Reshaping a nanobody against the antitoxin HicB

The starting design is a 125-residue nanobody modelled against the antitoxin HicB from unclassified Planctomycetota. All structures and binding effects here are computed, not measured.

Target: MRIDVPEDIVVRAQANAAELRIALAVQLYADNRIDHTDACRLAGLNSTEMNRELVTRALSIQQYPPPTARAQSA

Starting nanobody: QVQLVESGGGVVQPGRSLRLSCAASGSISGIYLMGWYRQAPGKQRELVASIITIRNKINYADSVKGRFTISRDNSKNTMYLQMNSLKPEDTAVYYCYALIDLDDSGSPDDLDDYWGQGTQVTVSS

Co-folded model of the target and the binder:
């Protein structure tokens, strides 16, 4: 299967094919649609490199909400 | 110096259970991923189970889903692998693995890979 990505989008994202494959693998893995072995194959990464990408994604999307005004004594 | 120390391997009959433990020690600012790899003779080392600690995202290799359970005790920097319904194809050296931050930056660029020495699991009649 081949995926055509509009060039203007690729330029704005500052992405190459390898980075796009990594992003795809990370998302499918995070959605439980593929296992770790499949993610490595899709991304073109070895197992420990894949682990770093998965942690990087978790850090970039992990947003603790700011401390709310939810006092412990409500 | 960070050290990962495995325990709990052994020889068991098919259908039985083992529990592996891995304790991380040393100057550790944070552990971002802990996992278990295994390597059978003539095969590549494969990830069996992992926890990404930030969101407690647990993933398993398809071959062990429903039989193995990974867990951790945050207060002790210890990870466990409960292996139930063991099969001969589970025979391998099992390695504890972690991505660890030695400083407090929290940056993925500062993480390093750490491996245990490995513990043998043999499932045979």

Numbering runs sequentially along each chain, not by an antibody scheme. The binder lies along a helical stretch of the target. Its CDR3 residues Y97, L99 and D113 meet target T48, N51 and R52, while Y32 and L33 in CDR1 and I52 and I54 in CDR2 cover the hydrophobic target residues L54, V55, A58 and L59. Binder K57 and N59 reach a second patch at target Y29, A30 and N32. Each mutant is compared with the parent sequence, meaning the best design so far.

What's the likely effect of R55S+Y97L?

Result: Likely no real change, so the parent sequence stays. Binder position 55 only grazes the target either way. L97 gives up tyrosine's packing on target T48 and hydrogen bond to N51, and binder D113 loses its salt bridge. The contacts don't explain why this is tolerated.

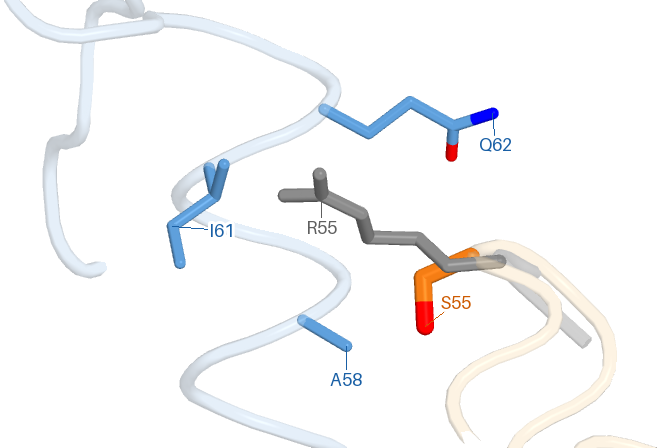
R55S beside target A58, I61 and Q62, with the old side chain gray, the new one orange and target residues blue. These views use one predicted model apiece and draw its polar contacts as dashes; the description keeps to bonds found in a majority of the models.

How is predicted binding affected by D109Y+L111F?

Result: Positively, and both replacements are kept. In CDR3, D109 has no lasting contact, whereas Y109 rests against target T56 and L59 and hydrogen-bonds to the S60 backbone. F111 keeps a backbone hydrogen bond to target R52 and adds packing against R52, V55 and L59, while binder D112 gains a salt bridge to that arginine. The rings probably help by covering more hydrophobic surface.

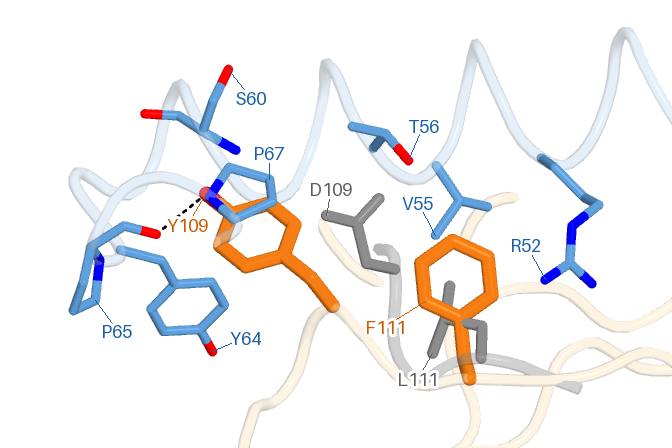
D109Y+L111F near target R52, V55, T56 and S60, with the old binder laid onto the new pose.

Is Y32N+I54T+Y109R a favourable change for binding?

Result: No, it is predicted to be highly unfavourable. All three original side chains, one from each CDR, touch target L59. With polar replacements no reliable binding pose emerges, plausibly because they suit that greasy patch poorly.

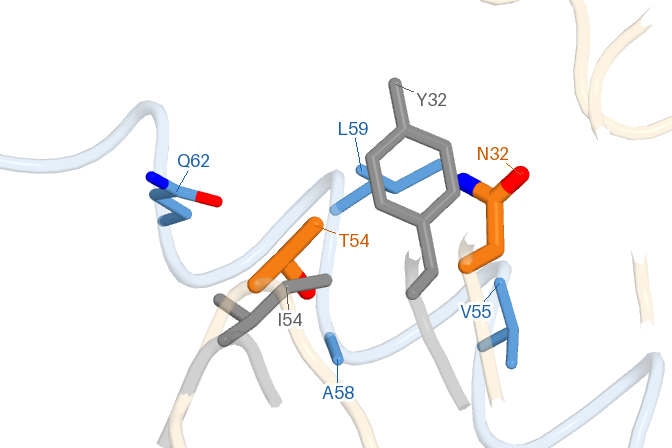
I54T+Y32N with target V55, A58, L59 and Q62.

Does Y32D+Y109N cost anything in binding?

Result: Yes, a large loss is predicted, and the binder cannot be placed with confidence. The two tyrosines cover target V55, T56 and L59, which small polar side chains probably cannot do.

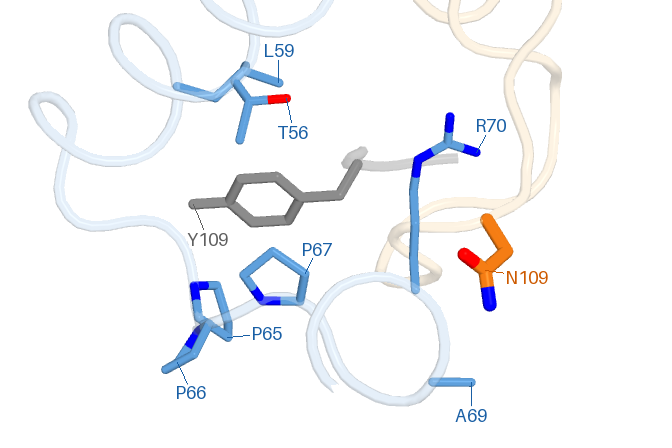
Y109N near target T56, L59 and P65, with the mutant laid onto the earlier design's pose.

Would the binder hold the target more firmly with I52L+I58P+F111L?

Result: No, far less firmly in the prediction, and its pose is uncertain. The mutant reshapes the side chain against target L54 and removes the ring on target R52, V55 and L59. Since the starting design docks with L111, the CDR2 changes may contribute, perhaps through proline distorting the backbone.

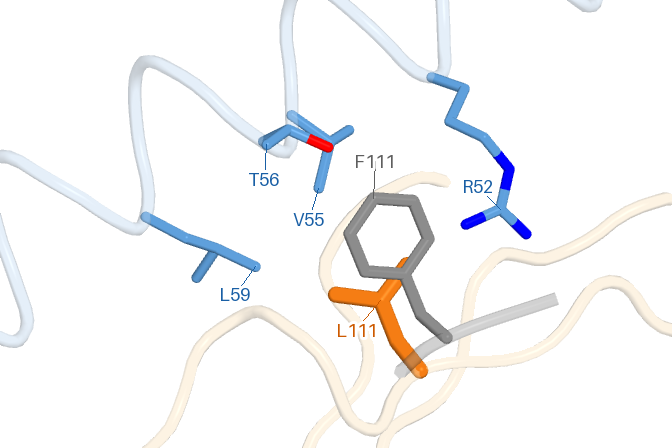
F111L with target R52, V55, T56 and L59.

Does L33F+R55I+K57L weaken or strengthen the association?

Result: It is predicted to strengthen it, and all three join the parent sequence. F33 keeps leucine's contacts with target N51 and V55, and I55 settles against target A58 where arginine only skimmed the surface. L57 trades lysine's hydrogen bonds for nonpolar contact with target Y29 and A30. New hydrogen bonds link binder S50 to target Y29 and the binder's I58 backbone to target N32. A better hydrophobic fit seems likely, though no single replacement can be credited.

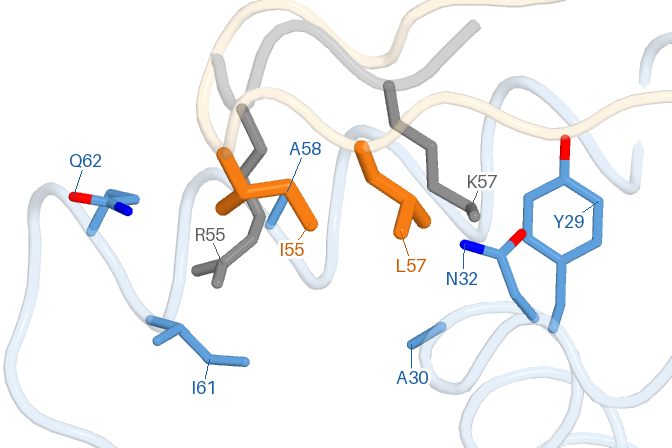
K57L+R55I with target Y29, A30, N32 and A58.

What's the likely effect of I58L+Y97K?

Result: Likely a large loss in binding. L58 preserves the backbone hydrogen bond to target N32. K97 hydrogen-bonds to target T48 but loses tyrosine's packing and its bond to N51, and binder F33 leaves target V55. A positive charge near target R52 may also be unwelcome.

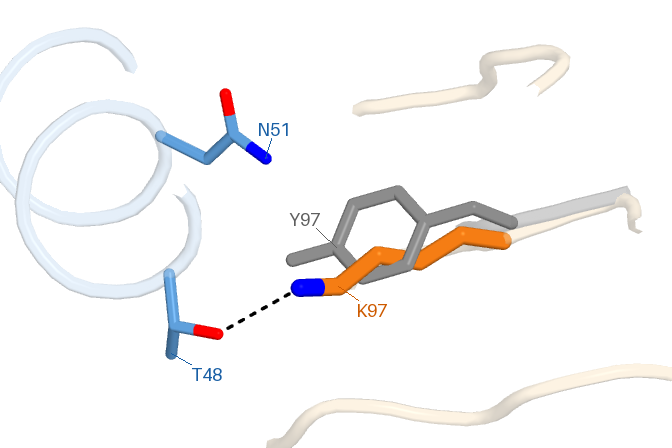
Y97K with target T48 and N51.

How is predicted binding affected by P108Y+Y109A?

Result: It isn't, really, and the parent sequence stays. A109 loses contact with target T56 and L59, while Y108 touches L59 as proline did. The new ring may make up for the one removed next door.

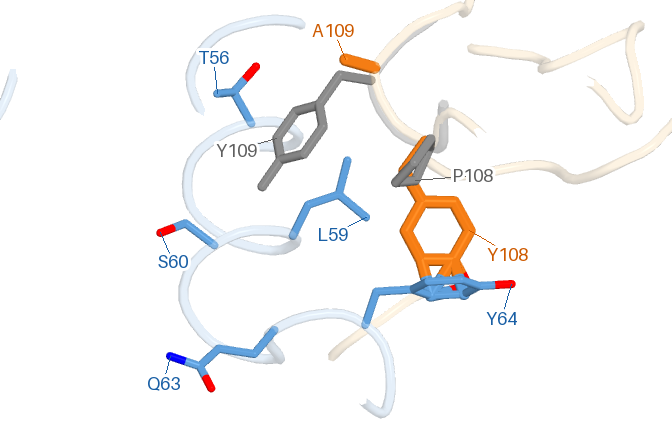
Y109A+P108Y with target T56, L59 and S60.

Is I54V+L57F a favourable change for binding?

Result: No, it is computed to be unfavourable. The smaller V54 still meets target A58, L59 and Q62. F57 adds contact with target N32, but binder I58 loses its backbone hydrogen bond there, suggesting that the ring crowds this spot.

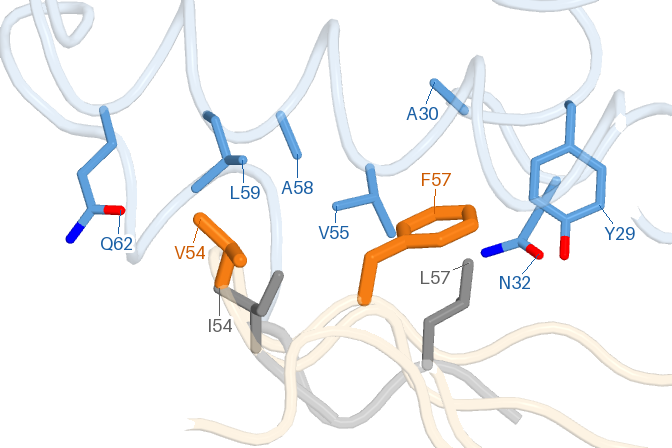
I54V+L57F with target Y29, N32, A58, L59 and Q62.

Does Y32I+F33S+S50R cost anything in binding?

Result: Yes, predicted binding falls sharply, with no dependable pose. Both CDR1 rings on target V55 disappear, and a long, charged arginine replaces the small serine bonded to target Y29. Lost packing and crowding are both possible causes.

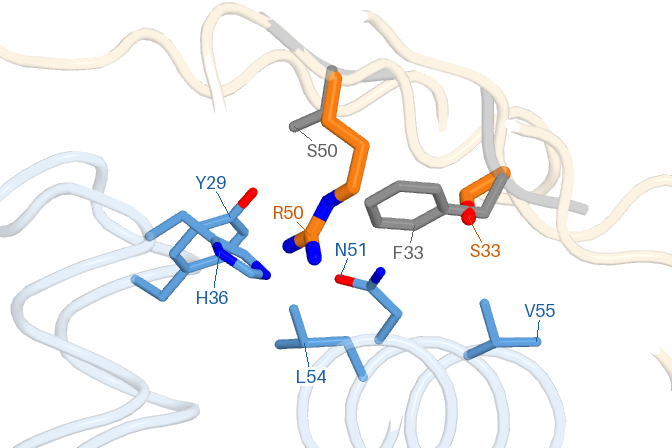
S50R+F33S near target Y29, H36, N51 and V55, with the mutant laid onto the earlier design's pose.

Would the binder hold the target more firmly with I52T+Y97G?

Result: No, it is expected to hold less firmly. T52 still touches target L54, though it is more polar. G97 has no side chain to lay against target T48 and N51, probably leaving a gap, and binder S50 loses its hydrogen bond to target Y29.

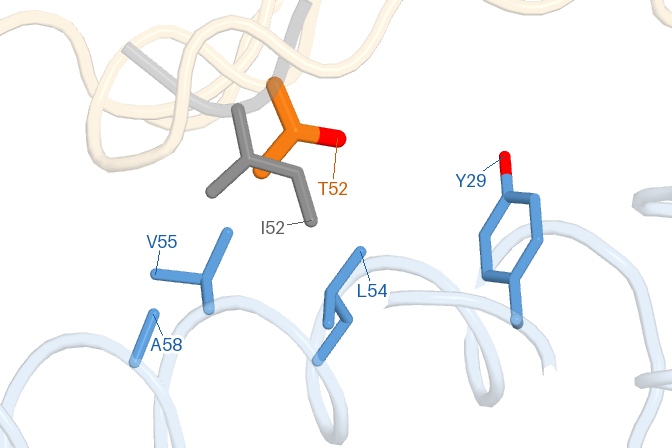
I52T with target Y29, L54, V55 and A58.

Does Y32F+S50L weaken or strengthen the association?

Result: It weakens the modelled association. F32 retains the contacts with target V55 and L59, but L50 cannot hydrogen-bond to target Y29. Binder L57, I58 and N59 each lose a contact in the same patch, so the larger leucine may be displacing CDR2.

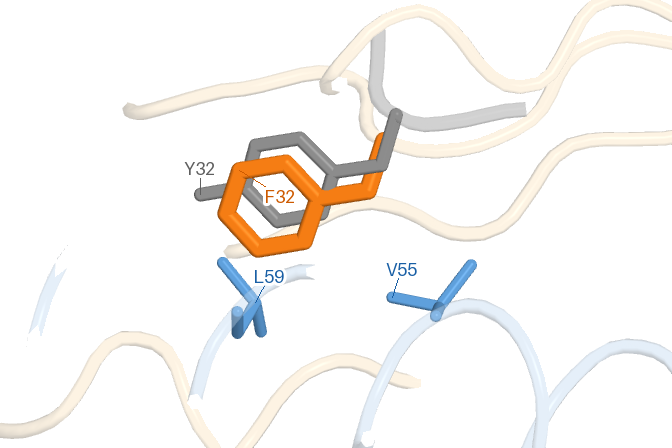
Y32F with target V55 and L59.

What's the likely effect of Y32F+S50L+I54E?

Result: Likely a large loss in binding. Only I54E separates this mutant from the previous one, which points to it for the extra damage. Glutamate keeps contact with target Q62 but leaves A58 and L59, nonpolar residues that presumably offer its charge nothing.

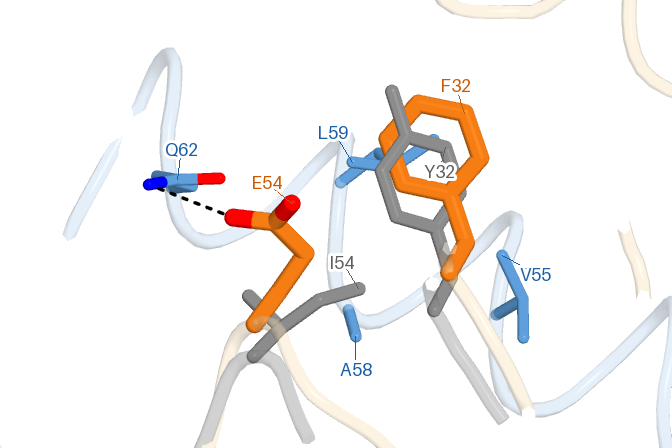
I54E+Y32F with target V55, A58, L59 and Q62.

How is predicted binding affected by Y97W+L99V?

Result: Very negatively. W97 still lies against target T48 and N51 but lacks the hydrogen bond to N51. The shorter V99 reaches target V55 and no longer N51 or R52, and binder F111 loses its backbone bond to target R52. CDR3 appears sensitive to shape here.

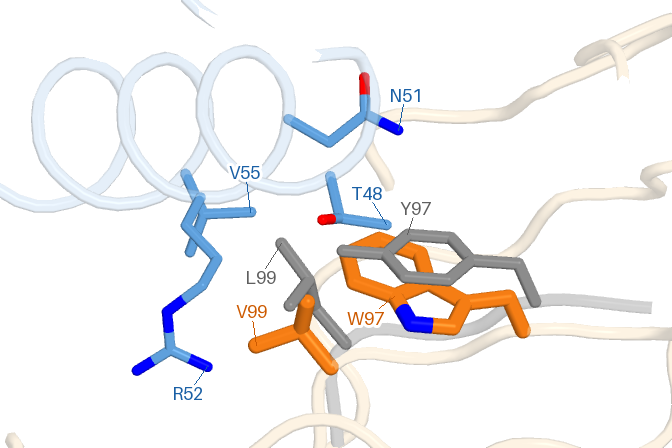
Y97W+L99V with target T48, N51, R52 and V55.

Is Y97F+D112R a favourable change for binding?

Result: No, the prediction is unfavourable. Lacking the hydroxyl, F97 loses the hydrogen bond to target N51, and its contact with T48 goes too. R112 replaces a salt bridge to target R52 with a like charge, which probably repels it.

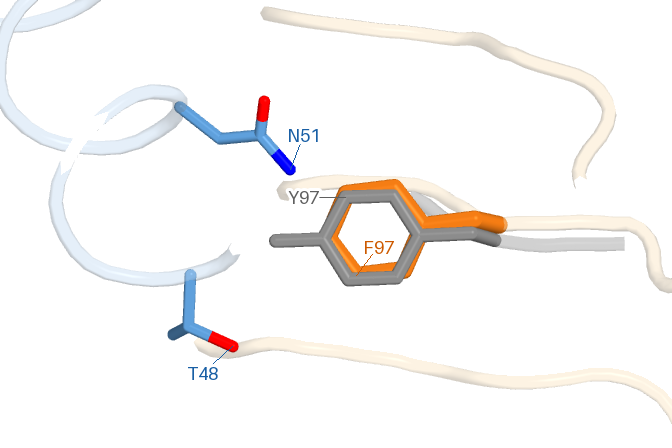
Y97F with target T48 and N51.

Does L57Y+Y97G cost anything in binding?

Result: Yes, a heavy loss is expected, and no trustworthy pose remains. Glycine again removes the ring facing target T48 and N51. The earlier G97 mutant still docks, so a bulky Y57 beside target Y29 and A30 may add to the harm.

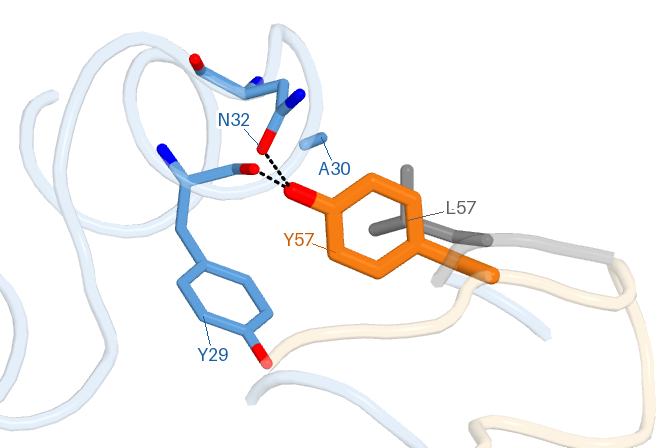
L57Y with target Y29, A30 and N32.

Would the binder hold the target more firmly with M34V+D101R?

Result: Yes, a firmer hold is predicted, and both replacements are kept. Neither position, in CDR1 and CDR3 respectively, touches the target steadily before or after. Binder I54 gains a backbone hydrogen bond to target Q62, so the effect may be indirect, but the contacts don't show how.

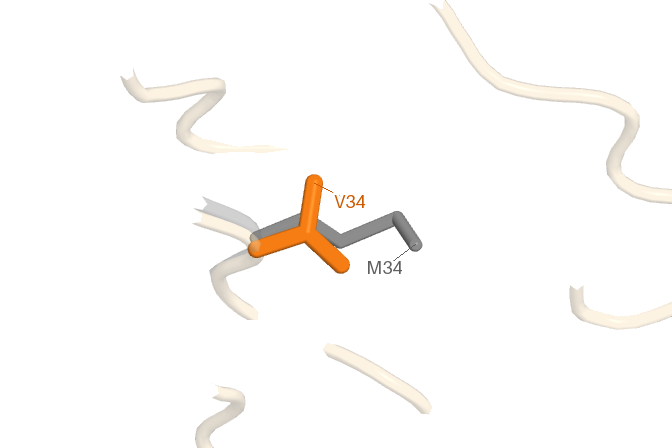
M34V, with no target residue close enough to be drawn.

Does D103A+G106P weaken or strengthen the association?

Result: It is predicted to do neither, and is not kept. Both CDR3 positions stay off the target, which may be why removing a charge and stiffening the loop matter little.

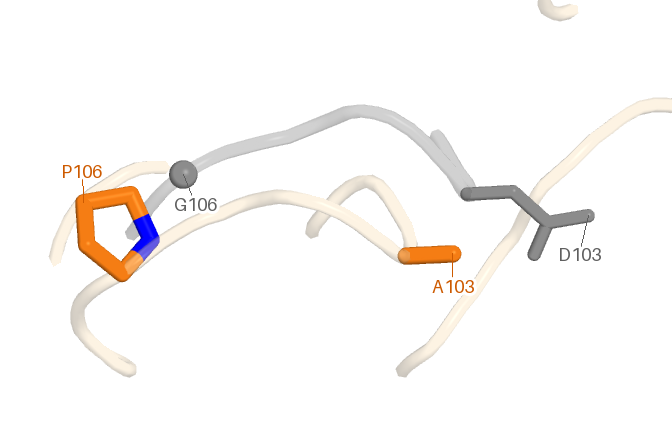
D103A+G106P, with no target residue close enough to be drawn.

What's the likely effect of G30R+I100V?

Result: Likely no real change, so the parent sequence stays. These CDR1 and CDR3 positions make no lasting target contact with either the old or the new residues.

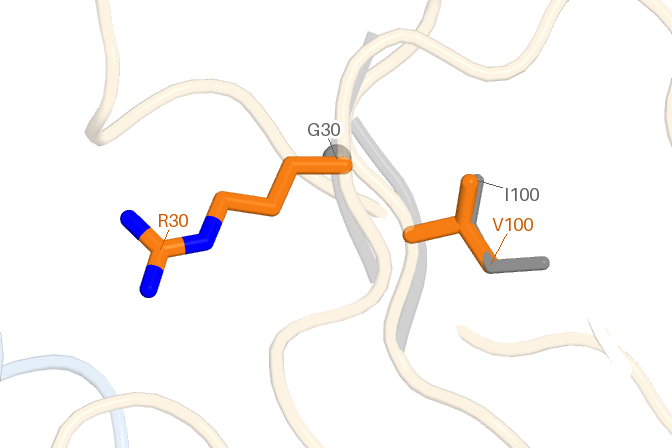
G30R+I100V, with no target residue close enough to be drawn.

The best design carries L33F+M34V+R55I+K57L+D101R+D109Y+L111F. It is predicted to bind far better than the start, with a confidently modelled interface.

Final nanobody: QVQLVESGGGVVQPGRSLRLSCAASGSISGIYFVGWYRQAPGKQRELVASIITIINLINYADSVKGRFTISRDNSKNTMYLQMNSLKPEDTAVYYCYALIRLDDSGSPYDFDDYWGQGTQVTVSS

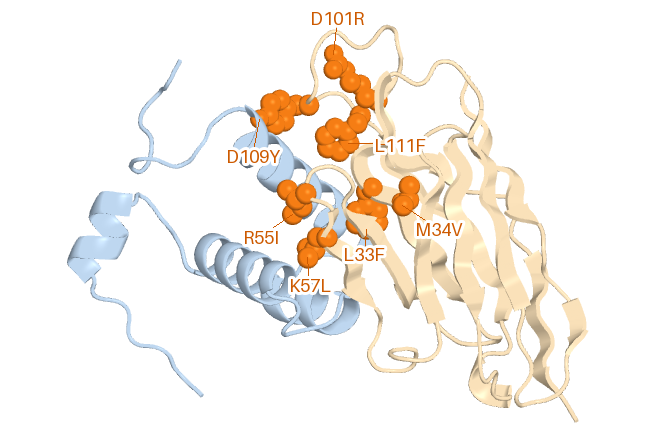
The whole final complex, with the target pale blue, the binder pale orange and side chains that differ from the start as orange spheres.

The predictions favour broad hydrophobic cover of target L54, V55, A58 and L59: aromatic rings at binder positions 32, 33 and 111, a tyrosine at 109 or 108, and isoleucines at 52, 54 and 55. Against target Y29 and A30, they favour a small hydrogen-bonding serine at binder position 50 and leucine at 57. Around target T48, N51 and R52, they favour binder Y97 and L99, with aspartates at 112 and 113, although leucine at 97 is tolerated in one pairing.

They argue against polar or charged residues at binder positions 32 and 54, bulk at 50, rings at 57, glycine or lysine at 97, and positive charge at 112. Because the replacements come in groups, most of these preferences are inferences about combinations.